Tuning a minibinder against a hemerythrin domain-containing protein

The binder covers a helical surface of a hemerythrin domain-containing protein from Actinomycetes, where lysines, arginines and a glutamate surround a less polar patch of proline, alanine and valine. The binder itself is a helical miniprotein of 87 residues. All structures and binding effects described here, however believable, are computed and not measured.

Target sequence: MASDAVTLIMNDHRLMESMFEQVQAGEGDRRALVEEIAARLTAHARAEEKKVYPALARAEPSEKDEVHHGVDEHHEAEELLEKVMQNLDSPKFDQMFSEFAQAVKHHVEEEESEILPALRDAVDRSTLEQLGDEFMRARLAELRSAGYDSDDEHAAAYDKGRSDLTEATRDELYEMAKEADISGRSTMNKDELAESLRRER

Starting binder sequence: MSREEEFRAFFEELRRRSASFFPDEARYDRLFAVIYPILLARYRRKLAAGEPGFTEDDLDDFEDEVELQSLIGDDPEEAAAYQRRLF

The two are predicted to dock like this:
């Protein structure tokens, strides 16, 4: 079964939330993590604005205001993150990062409760899967232009948030394999191998 | 074709692809008047850096952004800010 735009967007939200937790816990290299978060947030936001939001606004014009609000929230989060990046060594860093993380959390909650269900209702399954492919392609292009190979950086950051693959959900394991540019190398059963084997559904 | 002619051809193709997004021709004209100098400045920066001009991928990306503005934006200043964010 191919992933769709809703699933892929939600999985990317979980990845970013995991990275926020690493920063807030003081784990790893603060500058490197915040810079990767900026690249991933930008890639996520641009892919939504280029592929997903227009599709929703076309399919359901009554969602125009919700889409506009989502774009505004992307801008707000990006502005807050710029301030964070200018203050990596400041005693105010924790407060500023928390403000940024809260803005993203608010946006994610609204998107997952309103925009994503509206998209699922407005287009058929085939279109939702096509939008998933378009979202992922646009996102990966942005990440590569920012100097991130999503297969490598995604796996490294994700492993810190998930030290044991048995804790990952089916969707999380699938996204890890897809982000790693795995050709769908078949593993054994549905746990770990099902993530690598989701190519047949 | 001169460099100026290349940019104008690119911009005219973007306009042509985007016309169907706008039922209001005045709004279409205002938006394209706003983004013309922004895209021209970016084009000149690319050439000064020794890069090729705009590609078909750039055309697709700009068309997608114009379509988003047609669907949700009503203010040329908002469109200009949005375009500058991408640059």

At the start, the binder's third helix lays L68, L71 and I72 across the patch around target P54, A57, V67 and V71. Binder D61, D64, E67 and D74 form salt bridges with target K50, K51, R58 and K64, respectively, while Y82, R85 and L86 reach the target from the fourth helix. Each trial alters the binder and is compared with the baseline, the best design up to that point.

Trial 1 makes L68R + Y82H, which is expected to reduce affinity sharply. In the baseline, L68 rests against target E49 and P54, and Y82 against target V71 and H75. The variant has no reliable bound model. Arginine brings charge to a hydrophobic contact and histidine offers a smaller, more polar ring, so either could be responsible. The baseline stays.

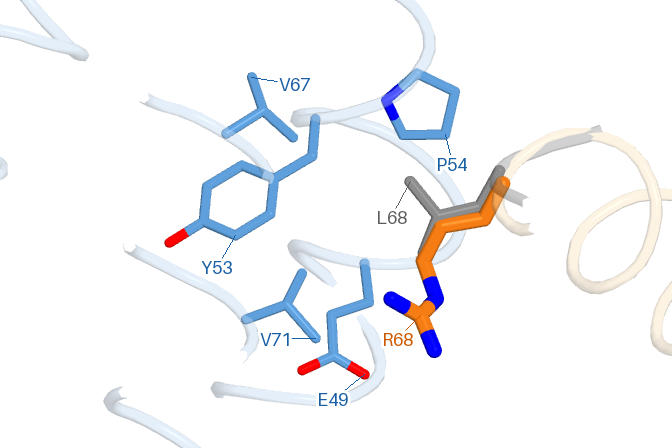
L68R overlaid on the baseline pose near target E49 and P54, with the old side chain gray, the new one orange and target residues blue. The close-ups each come from a single predicted structure, whose polar contacts are dashed; only those that persist from model to model count as bonds in the text.

Trial 2 tries I38V, and a large drop in affinity is expected. I38, in the second helix, has no lasting contact with the target, yet the variant cannot be placed on it with confidence. The contacts do not explain this, though losing a methyl group might loosen the binder's own packing. The change is dropped.

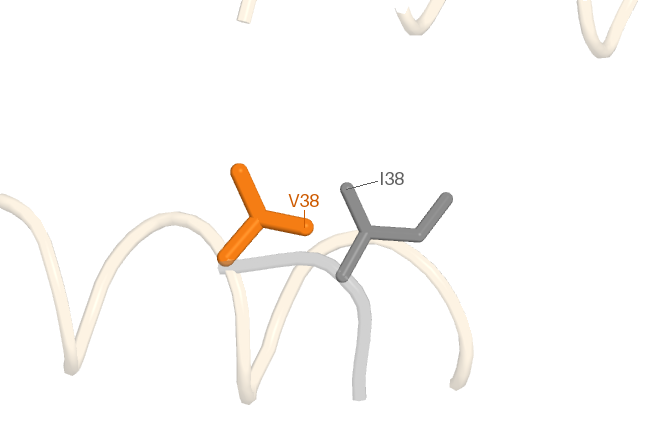
I38V, with no target residue near enough to draw.

In trial 3, I72A is expected to reduce affinity greatly. I72 sits among target K64, V67, H68 and V71, and with alanine no dependable complex emerges. Because this change comes alone, the loss belongs to position 72. A lone methyl group probably cannot fill the space against the target's valines, and isoleucine stays.

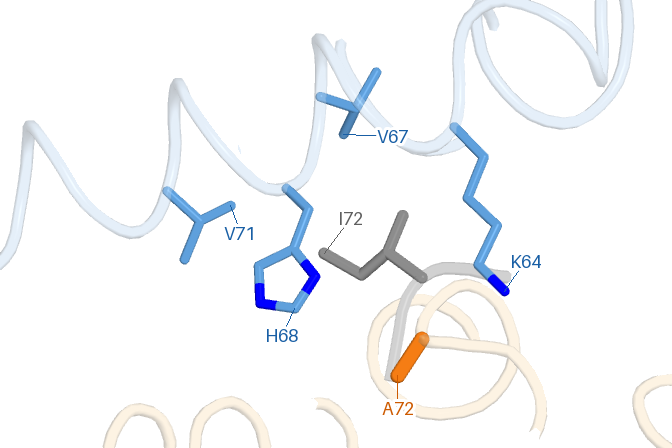
I72A overlaid on the baseline pose, beside target K64, V67, H68 and V71.

Trial 4 combines R8E + Y82R, with much weaker binding expected. R8, in the first helix, makes no steady contact with the target, whereas Y82 lies against target V71 and H75. The variant's pose is uncertain. Replacing the ring with a flexible, charged chain may spoil that packing, but the charge reversal at position 8 could also matter. Neither is kept.

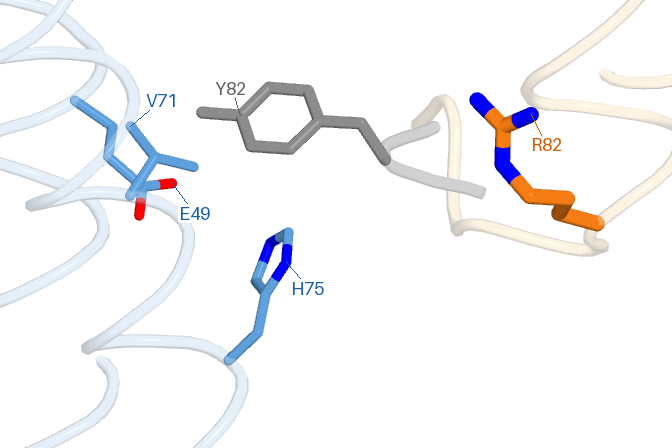
Y82R overlaid on the baseline pose, near target E49, V71 and H75.

With L71R + L86D in trial 5, affinity is expected to fall steeply. L71 nestles against target P54, A57 and R58, and L86 leans on target R46. Both leucines become charged, and no convincing pose remains. Arginine at 71 may be repelled by target R58, and any attraction between D86 and target R46 fails to rescue the pair, which is discarded.

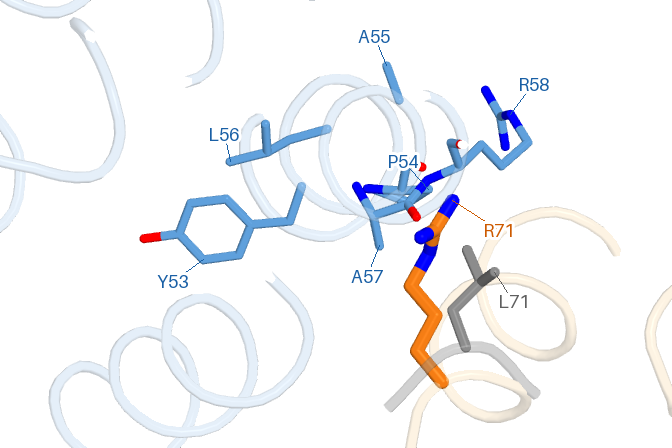
L71R overlaid on the baseline pose, near target P54, A57 and R58.

Trial 6 introduces L71D + R85D and is expected to reduce affinity severely. Besides replacing the leucine on the patch, it removes R85, which sits close to the like-charged target R46 but forms salt bridges with target E49 and E78. The variant has no trustworthy placement. An aspartate facing those glutamates could turn attraction into repulsion, while one at 71 offers little nonpolar surface. The baseline holds.

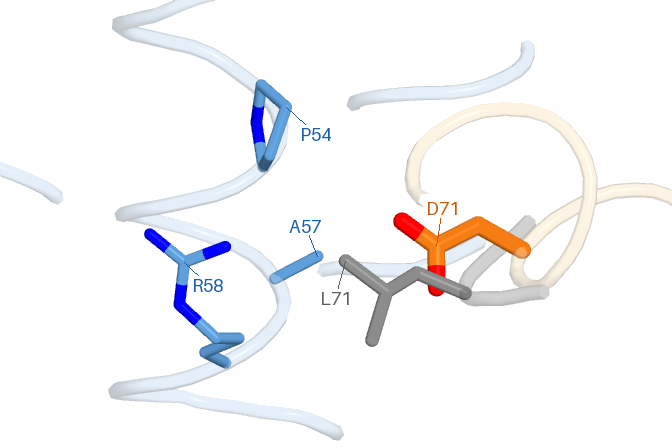
L71D overlaid on the baseline pose, beside target P54, A57 and R58.

For trial 7, L68A + L71Y, the expectation is a major loss of affinity. These leucines flank target P54, and shrinking one while enlarging the other leaves the bound arrangement unresolved. Neither change adds charge, which suggests that shape matters here too: alanine may leave a gap, and tyrosine may not fit. Both leucines stay.

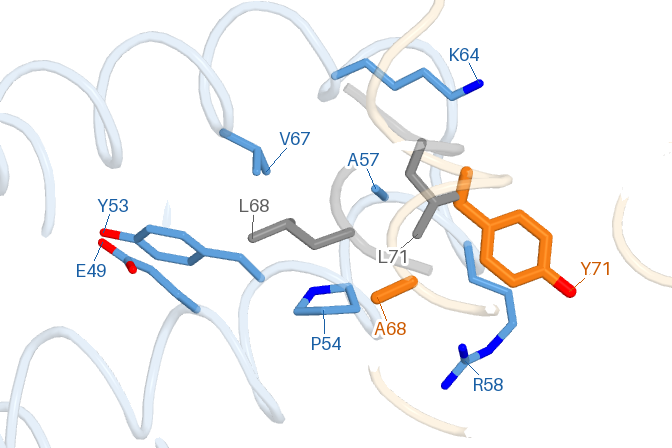
L68A + L71Y, with target E49, Y53, P54, A57 and R58 among the residues drawn.

Trial 8 pairs L68I + L71E, which is expected to weaken binding considerably. The leucine contacts around target P54 give way to a complex that cannot be modelled confidently. Glutamate could in principle pair with target R58, but it also puts charge beside proline and alanine. Isoleucine is a milder change, though its branching near the backbone may alter the fit. The pair is set aside.

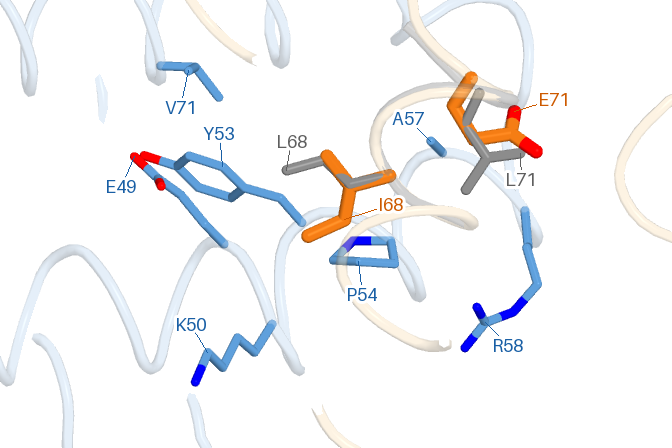
L68I + L71E overlaid on the baseline pose, near target E49, P54, A57 and R58.

In trial 9 the changes are L40R + G53P, and expected affinity is far lower. Neither L40, in the second helix, nor G53, in a loop, touches the target consistently, so interface contacts cannot explain why the pose becomes unreliable. A new charge in the helix or a rigid proline in the loop might disturb the binder's fold. Neither goes forward.

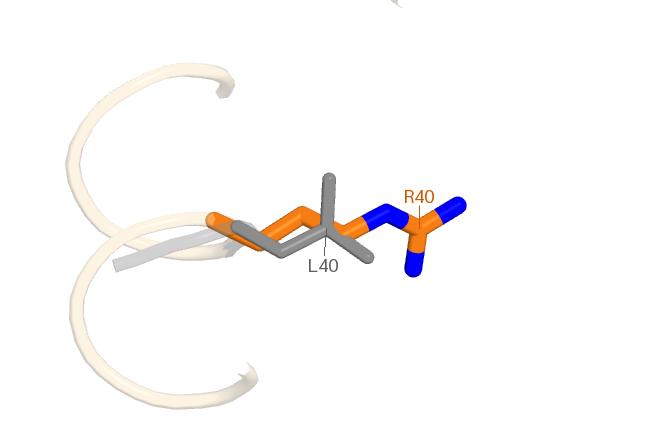
L40R, with no target residue within drawing range.

Trial 10 brings G73Y + F87V, which is expected to enhance affinity. G73, in the loop after the third helix, had no steady contact, but the tyrosine lies against target H68. The terminal residue 87 stays clear of the target in both forms. Elsewhere, I72 loses contact with target K64, Y82 leaves target H75, and R85 is no longer close to target R46. The added ring contact and relief of that like-charge pairing are plausible reasons, although neither change is tested alone. This design becomes the baseline.

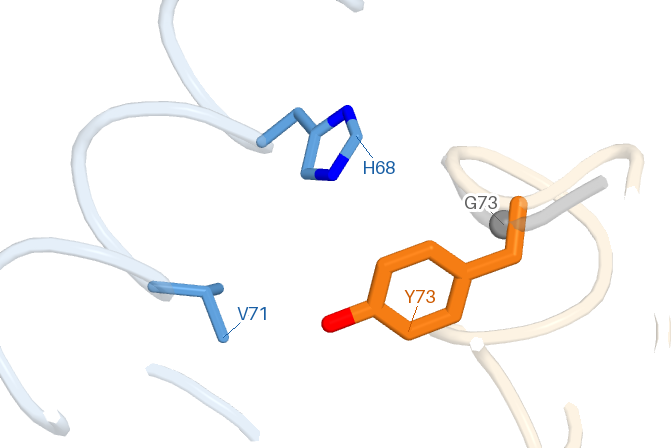
G73Y beside target H68 and V71.

Trial 11 applies E67Y + R85L, and affinity is expected to suffer heavily. In the current baseline, E67 forms a salt bridge with target R58 and R85 rests on target H75. The variant yields no credible bound structure. Tyrosine cannot supply the negative charge, and leucine is shorter and less polar than arginine, so either may contribute. Both are rejected.

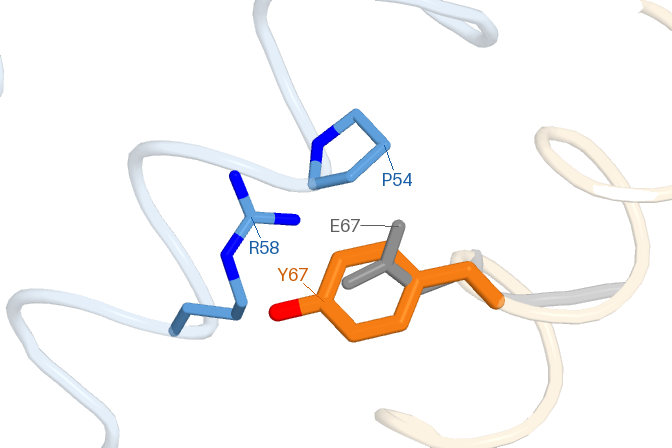
E67Y overlaid on the baseline pose, near target P54 and R58.

D61S, in trial 12, is expected to enhance affinity. D61, in the third helix, touches target K50 and forms a salt bridge with it, whereas serine makes a hydrogen bond to the same lysine. The gain belongs to this change, though the contacts do not fully explain it. Perhaps a small neutral group costs less to desolvate, or eases repulsion among the binder's many acidic residues. S61 joins the baseline.

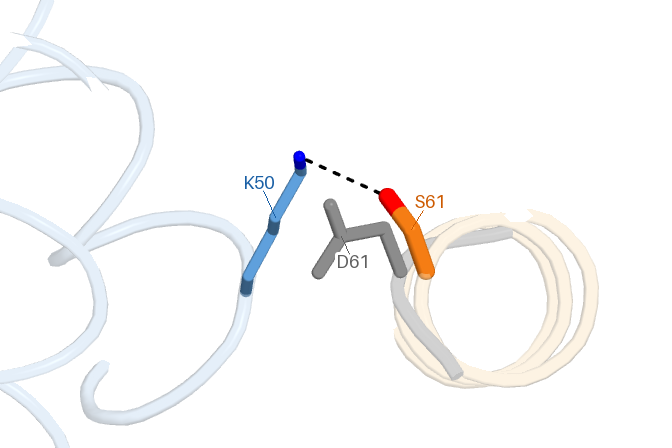
D61S next to target K50.

Trial 13 tests R44E, which is expected to leave affinity about the same. Position 44, in the second helix, stays out of steady contact with either charge. A hydrogen bond from binder E78 to target H68 disappears, with no evident net cost. The baseline keeps R44.

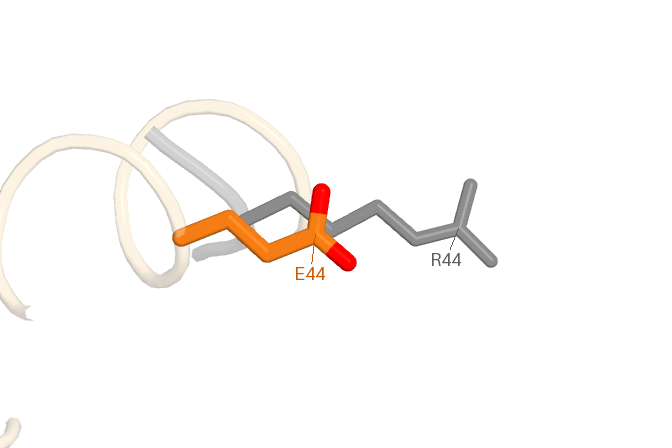
R44E, with no target residue close enough to show.

Trial 14 makes E65Q + L86V and is expected to enhance affinity greatly. Q65, in the third helix, lies against target K50 as the glutamate did, and V86 rests on target R46 as the leucine did. These unchanged partners do not account for so large a gain. Removing a charge from an acidic helix may help, or valine may fit more neatly, but the credit cannot be divided. Both enter the baseline.

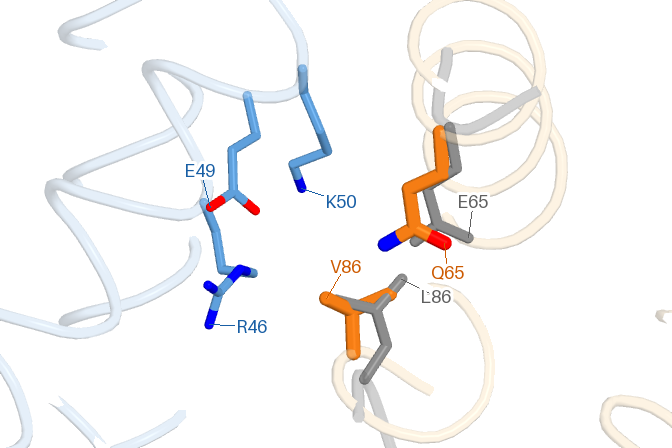
E65Q + L86V near target R46, E49 and K50.

In trial 15, L68Y + D74A is expected to reduce affinity substantially. L68 sits against target E49 and P54, and the loop residue D74 forms a salt bridge with target K64. The variant has no well-defined pose. The larger ring may crowd the patch, and alanine cannot keep the charge pair, so the baseline is retained.

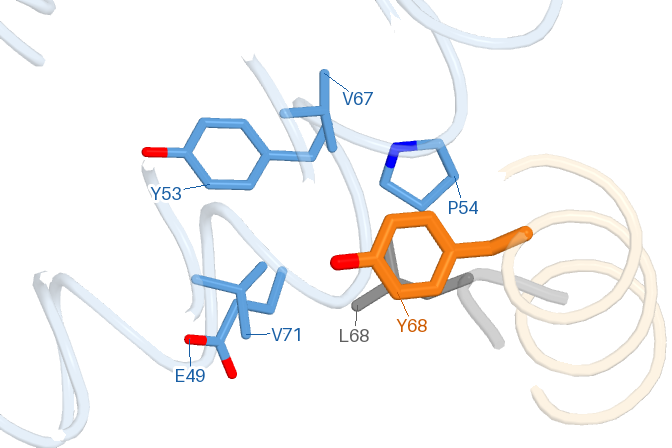
L68Y near target E49, Y53, P54, V67 and V71.

Trial 16 combines I72L + V86N, for a large expected reduction in affinity. Leucine keeps isoleucine's contacts with target V67 and H68 but loses target V71. N86 hydrogen bonds to target R46 in place of valine's packing, and Q65 loses touch with target K50. Poorer nonpolar fit at either changed site could outweigh the new hydrogen bond. Neither change is adopted.

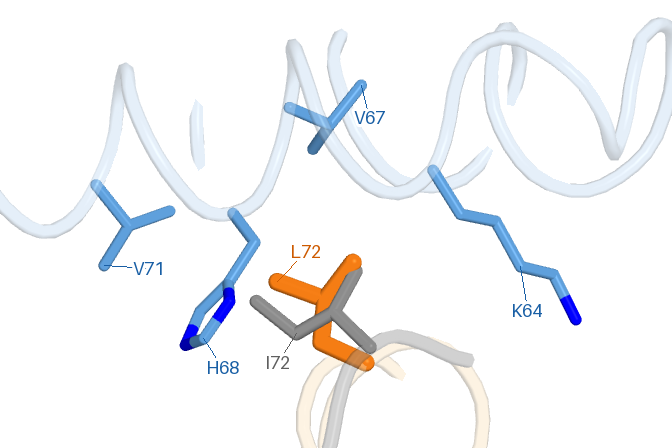
I72L among target K64, V67, H68 and V71.

The best design overall is that of trial 14, carrying D61S + E65Q + G73Y + L86V + F87V. Its interface is modelled with confidence, and it is expected to bind much more tightly than the starting design.

Final binder sequence: MSREEEFRAFFEELRRRSASFFPDEARYDRLFAVIYPILLARYRRKLAAGEPGFTEDDLDSFEDQVELQSLIYDDPEEAAAYQRRVV

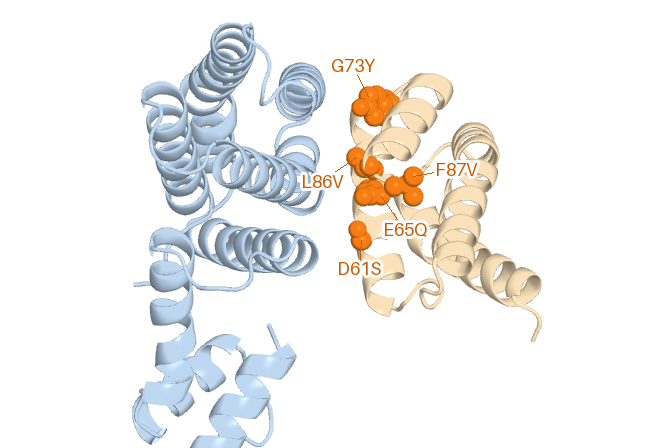
The final complex, with the target pale blue, the binder pale orange and side chains that differ from the start as orange spheres.

The predictions favor an aliphatic center: binder L68 and L71 around target P54, and I72 against target V67, H68 and V71. The evidence is most direct at 72, since 68 and 71 were only changed in pairs. Beside this center, they favor designs with an aromatic Y73 on target H68, Y82 against target E49 and V71, R85 on target H75 and a small nonpolar V86 on target R46.

At the rim, the favored design keeps acidic D64, E67 and D74 opposite target K51, R58 and K64, but presents neutral, polar S61 and Q65 to target K50, so not every lysine needs an opposite charge. The predictions argue against adding charge to the center, reshaping its side chains or trading nonpolar packing for polar contacts. They also call for care at positions away from the target, such as binder I38, where even a small change can bring a large predicted loss.